# A nanobody against a Rhodobacterales DUF302 protein

The target is a DUF302 domain-containing protein from Rhodobacterales.

Target sequence: MRILMALVTGVFLAGTAMAGDNGIIRKESAQGVDETMDALQSALEGAGLTIFARVDHGAGAEGVGEDIGASQLLIFGNPKLGTQAMLDDRSAGLFLPMKVAVFEDETGKTMIAYEDPAAMLGQLGGVAEDAAYIQTMTGALGTFTDGAAQ

Starting nanobody, numbered sequentially rather than by an antibody scheme: EVQLVESGGGLVQPGGSLRLSCAASGFTSDTDVMAWFRQAPGKEREGVSGIRTKLGNTYYADSVKGRFTISSDNAKNTVYLQMNSLRPEDTAVYYCARPEEGFVNLLGPSEYDYWGKGTLVTVSS

All structures and binding effects described here are computed predictions, not measurements.

## CDR2 and CDR1 beside the target helices

The first trial makes p.Leu55Ala in CDR2, and the variant is predicted to bind less tightly than the running best, here the starting design. Leu55 rests against Ala43 and Gly147, small helical residues of the target. With alanine, the complex cannot be placed reliably. A methyl group is probably too short to reach across to that surface.

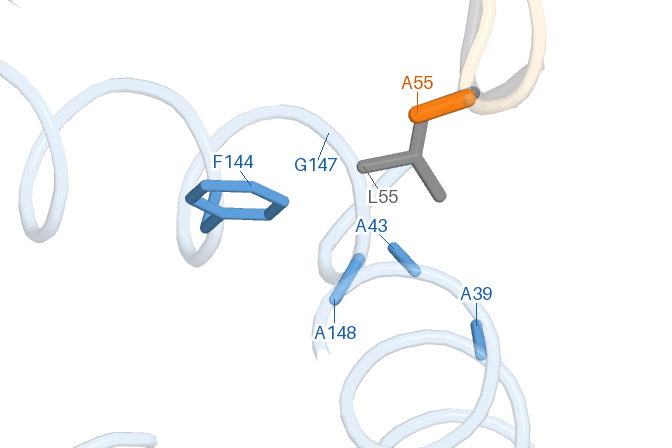
The p.Leu55Ala variant laid onto the earlier pose, with the old side chain gray, the new one orange, and target residues including Ala43 and Gly147 blue. These views use one predicted model apiece and draw its polar contacts as dashes; the description keeps to bonds found in a majority of the models.

For p.Asp30Thr in CDR1, the computed outcome against the running best is a wash. Asp30 only grazes target Gly46, whereas threonine hydrogen-bonds to its backbone. A bond at the rim may do little more than replace one to water. Asp30 stays.

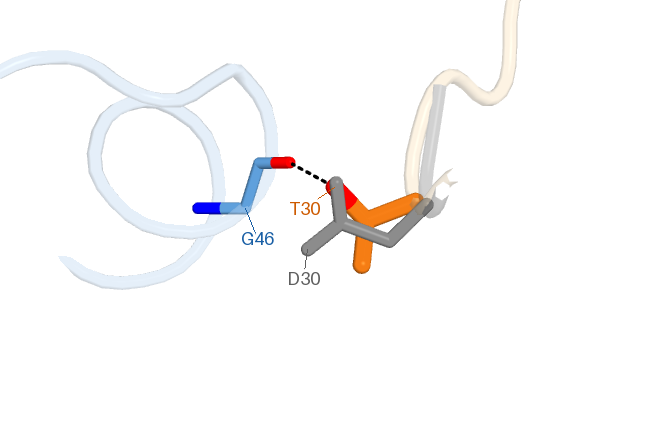
The p.Asp30Thr edit beside target Gly46.

## CDR3 and the hydrophobic pocket

Following p.Val104Pro in CDR3, predicted affinity falls sharply from that of the running best. Val104 merely brushes target Thr136, Gly139, Ala140 and Thr143, yet the proline variant has no dependable pose. Such light contacts hardly explain the loss. More likely, proline distorts the loop by restricting its backbone and removing an amide hydrogen.

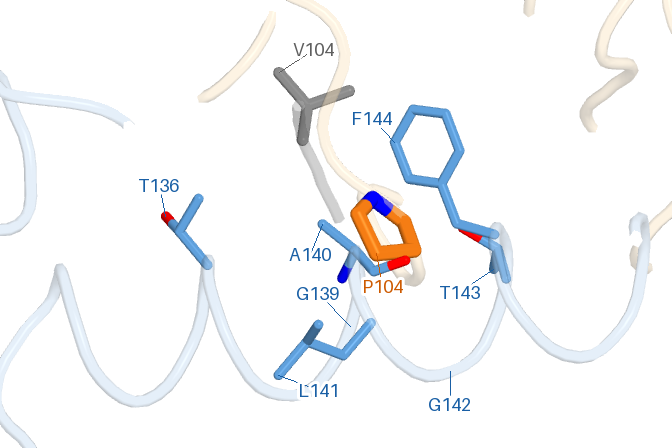
The p.Val104Pro variant laid onto the earlier pose, near target Thr136, Gly139, Ala140 and Thr143.

The p.Phe103Lys variant is expected to bind far less tightly than the running best. Phe103 of CDR3 sits in a pocket lined by target Leu44, Leu49, Leu81, Met98, Ala140, Leu141 and Phe144. Lysine gives no convincing complex, presumably because its charged tip would have to shed water among side chains that cannot compensate it.

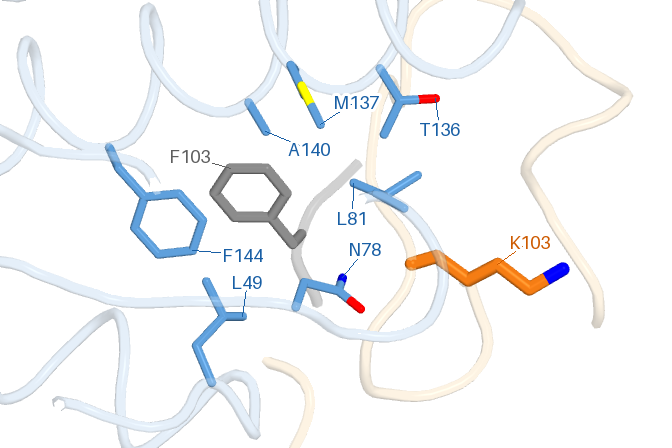
The p.Phe103Lys variant laid onto the earlier pose, among target Leu49, Leu81, Ala140 and Phe144.

The modelled outcome for p.Leu106Val, compared with the running best, is a large loss. Leu106, further along CDR3, leans on target Thr143, and with valine the binding mode becomes uncertain. Valine is still hydrophobic but is shorter and branches next to the backbone, which suggests that reach or shape matters here.

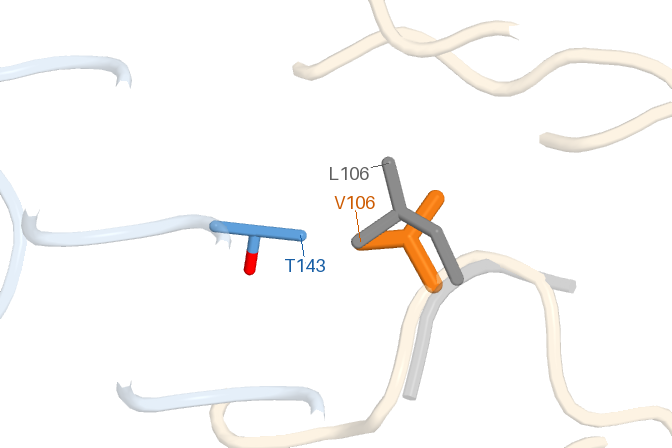
The p.Leu106Val edit beside target Thr143.

With p.Phe103Arg, computed affinity drops far below that of the running best. No reliable pose replaces the one with phenylalanine in the target's pocket. Arginine is large and has a flat end, but that end is charged and needs hydrogen-bond partners, so it probably pays the same kind of burial penalty as lysine.

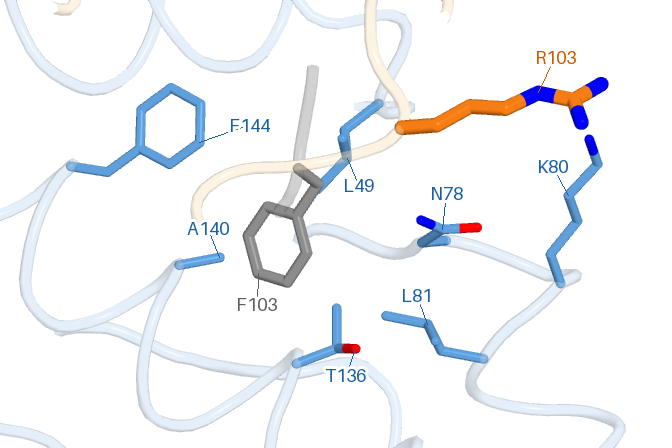
The p.Phe103Arg variant laid onto the earlier pose, near target Leu49, Lys80, Leu81 and Phe144.

The p.Phe103Thr variant is predicted to bind much more weakly than the running best. It too lacks a trustworthy pose. Threonine is neutral, so charge cannot be the whole story at this position. It is small and polar, and would likely leave empty much of the space the ring fills between target Leu81 and Phe144.

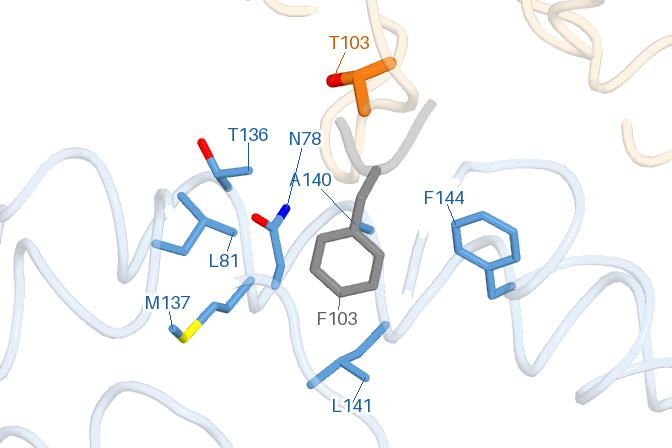
The p.Phe103Thr variant laid onto the earlier pose, with target Leu81, Ala140, Leu141 and Phe144.

## Around target Thr143 and Phe144

For p.Arg52Glu in CDR2, the predicted result is a heavy loss against the running best. Arg52 hydrogen-bonds to target Thr143 and lies against Phe144, while the glutamate variant cannot be docked with any certainty. A plausible reading is that it gives up those contacts and brings a carboxylate close to a largely nonpolar surface.

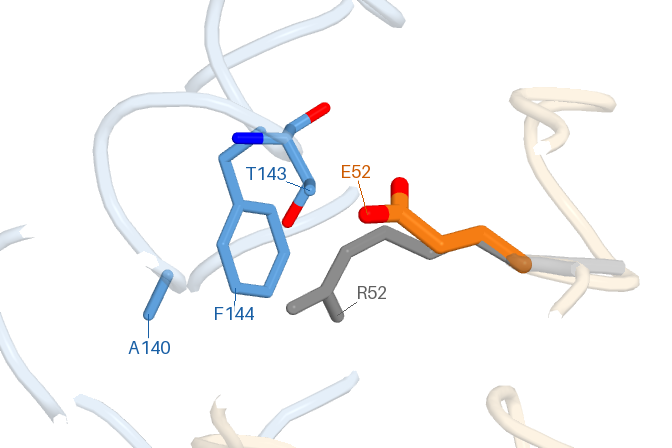
The p.Arg52Glu variant laid onto the earlier pose, facing target Ala140, Thr143 and Phe144.

After p.Leu106Ile, modelled affinity decreases relative to the running best. The pose is again uncertain, so we cannot tell whether the contact with target Thr143 survives. Isoleucine has leucine's volume but branches where valine does. It costs less than valine, which fits a role for both size and branch position.

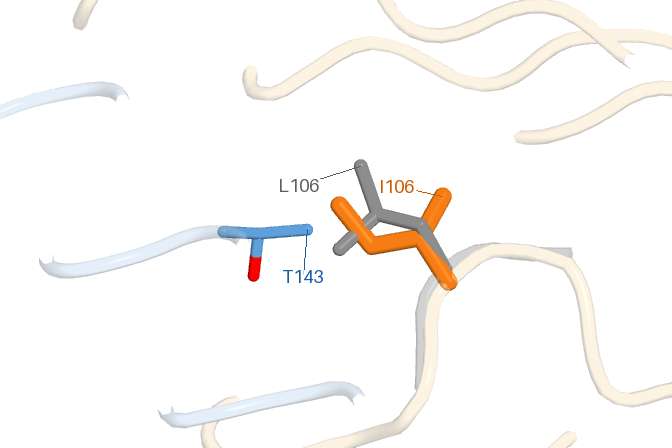
The p.Leu106Ile edit next to target Thr143.

The p.Leu106Pro variant is computed to bind far less tightly than the running best. In place of leucine's packing against target Thr143, there is no well-defined complex. Proline both shortens the reach and constrains the CDR3 backbone, and either could be responsible. The starting design is still the running best.

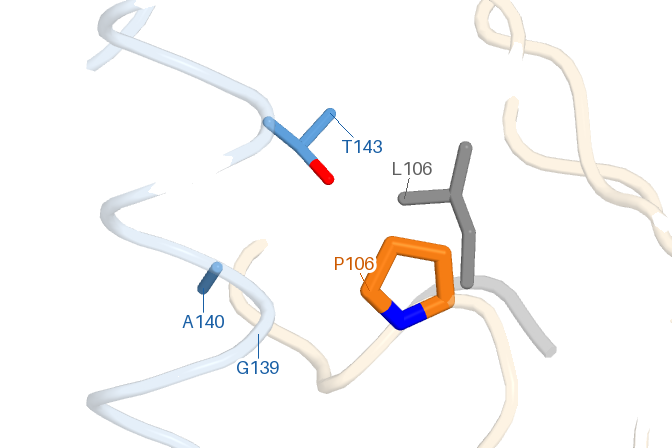
The p.Leu106Pro edit with target Gly139, Ala140 and Thr143.

The predicted outcome for p.Arg52Ile is a gain over the running best, and the edit is carried forward. Isoleucine gives up arginine's hydrogen bond to target Thr143, keeps the contact with Phe144, and adds Ala43 and Gly46. A compact hydrophobic side chain seems to suit this patch, so the trouble with glutamate is unlikely to be just the missing positive charge.

The whole nanobody also shifts. Its Leu55 moves from target Ala43 to Ser42, and its Asn57 leaves target Gly147 to hydrogen-bond with Ser42 and touch Ala43. Binder Glu111 loses its hydrogen bond to target Thr136. Some of the gain may therefore come from the new seating.

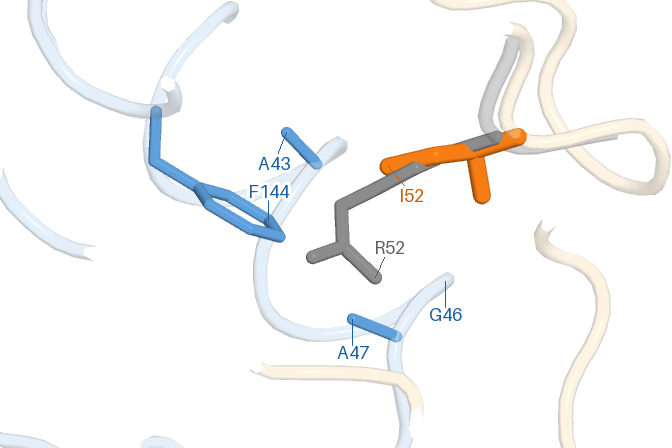
The p.Arg52Ile edit, with the old binder laid onto the new pose, near target Ala43, Gly46, Ala47 and Phe144.

## Along the target helix from Ser42 to Ala47

Following p.Leu55Lys, predicted affinity rises far above that of the running best, and Lys55 is kept alongside Ile52. In the shifted pose, leucine touches target Ser42. Lysine keeps that contact, extends along Glu45 and Gly46, and forms a salt bridge with Glu45. Its methylene chain apparently supplies the reach that alanine lacks, while its amine finds an acidic partner, something the hydrophobic pocket does not offer.

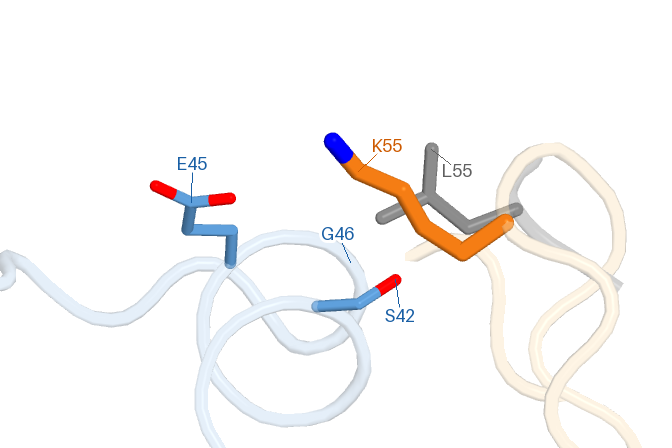
The p.Leu55Lys edit alongside target Ser42, Glu45 and Gly46.

The p.Ile52Leu variant is expected to bind less tightly than the running best. In that design Ile52 contacts target Ala43 and Gly46, but leucine retains only Ala43. In CDR1, Asp32 loses its backbone-to-backbone hydrogen bond with target Gly46, and Val33 comes away from target Ala47. A new hydrogen bond from binder Asn105 to target Thr143 evidently does not make up the difference. Moving the branch seems to unseat CDR1, and Ile52 stays.

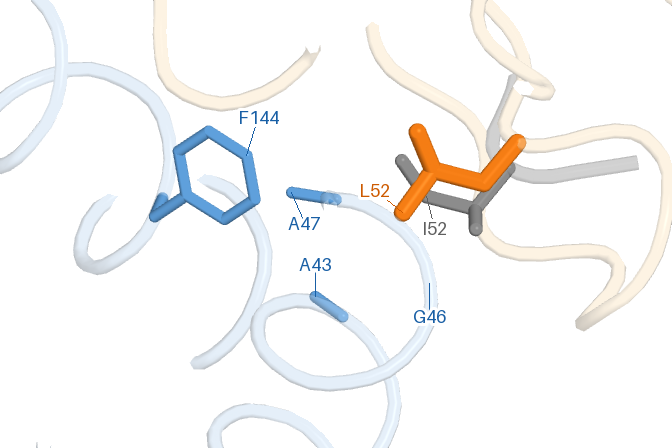
The p.Ile52Leu edit among target Ala43, Gly46, Ala47 and Phe144.

For p.Thr31His in CDR1, the computed outcome is a gain, and this variant becomes the running best. Threonine and histidine both sit against target Ala47, so the contacts do not explain the improvement. The ring may cover the end of the helix better, but that is conjecture.

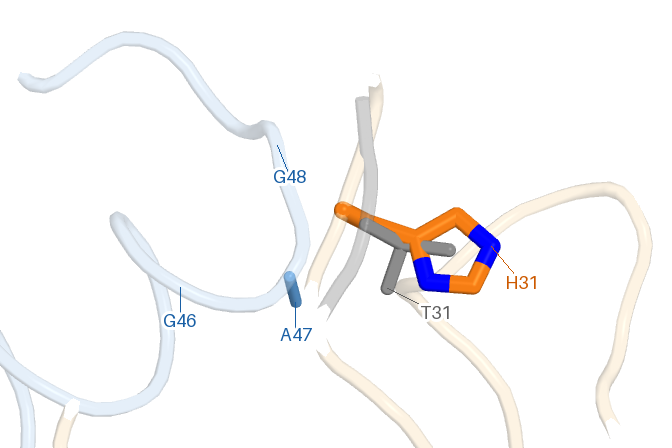
The p.Thr31His edit near target Gly46, Ala47 and Gly48.

With p.Gly102Leu in CDR3, modelled affinity falls steeply from that of the running best. Glycine only skims target Ala47 and Phe144. Leucine presses on Ala47, but binder His31 and Val33 both lose that residue, and the backbone bond from binder Asp32 to target Gly46 disappears. The added bulk appears to wedge CDR1 off the helix, and the edit is dropped.

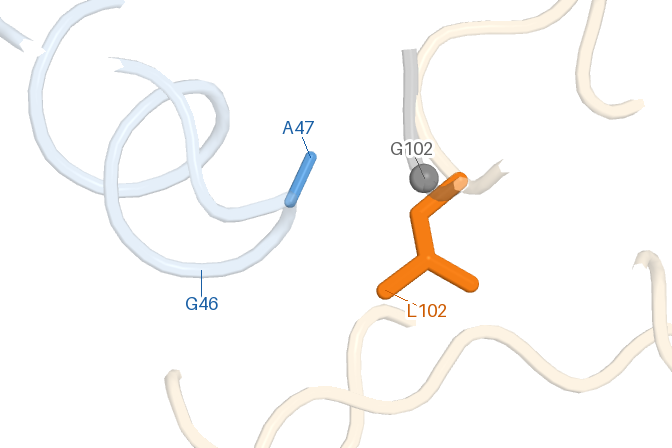
The p.Gly102Leu edit beside target Gly46 and Ala47.

## The interface as a whole

The best design overall carries p.Thr31His/p.Arg52Ile/p.Leu55Lys. It is predicted to bind far better than the starting nanobody, and its interface is modelled with confidence.

Final sequence: EVQLVESGGGLVQPGGSLRLSCAASGFTSDHDVMAWFRQAPGKEREGVSGIITKKGNTYYADSVKGRFTISSDNAKNTVYLQMNSLRPEDTAVYYCARPEEGFVNLLGPSEYDYWGKGTLVTVSS

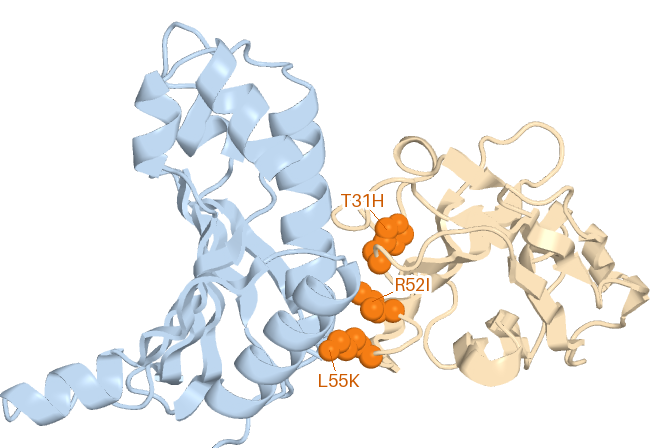
The final complex, with the target pale blue, the binder pale orange, and the side chains from p.Thr31His/p.Arg52Ile/p.Leu55Lys as orange spheres.

The predictions favor a large hydrophobic anchor at binder position 103, where phenylalanine fills the target pocket, now also touching Phe76. Nearby they prefer leucine at 106, which ends up against target Phe144 with a backbone hydrogen bond to Thr143. In CDR2 they favor isoleucine at 52, against target Ala43, Gly46 and Phe144, and a long, positive side chain at 55 to meet target Glu45.

They also favor CDR1 lying close to the helix end, with binder His31 and Val33 on target Ala47 and the binder's Asp32 backbone bonded to target Gly46. Glycine at binder position 102 seems to leave room for this. Binder Glu101 forms a salt bridge with target Lys80, and binder Asn57, Tyr59 and Asn105 add helical contacts, though no trial tests their worth.

On the binder, the predictions argue against charged or small polar residues at 103, glutamate or leucine at 52, alanine at 55, proline at 104 or 106, beta-branching at 106, and bulk at 102.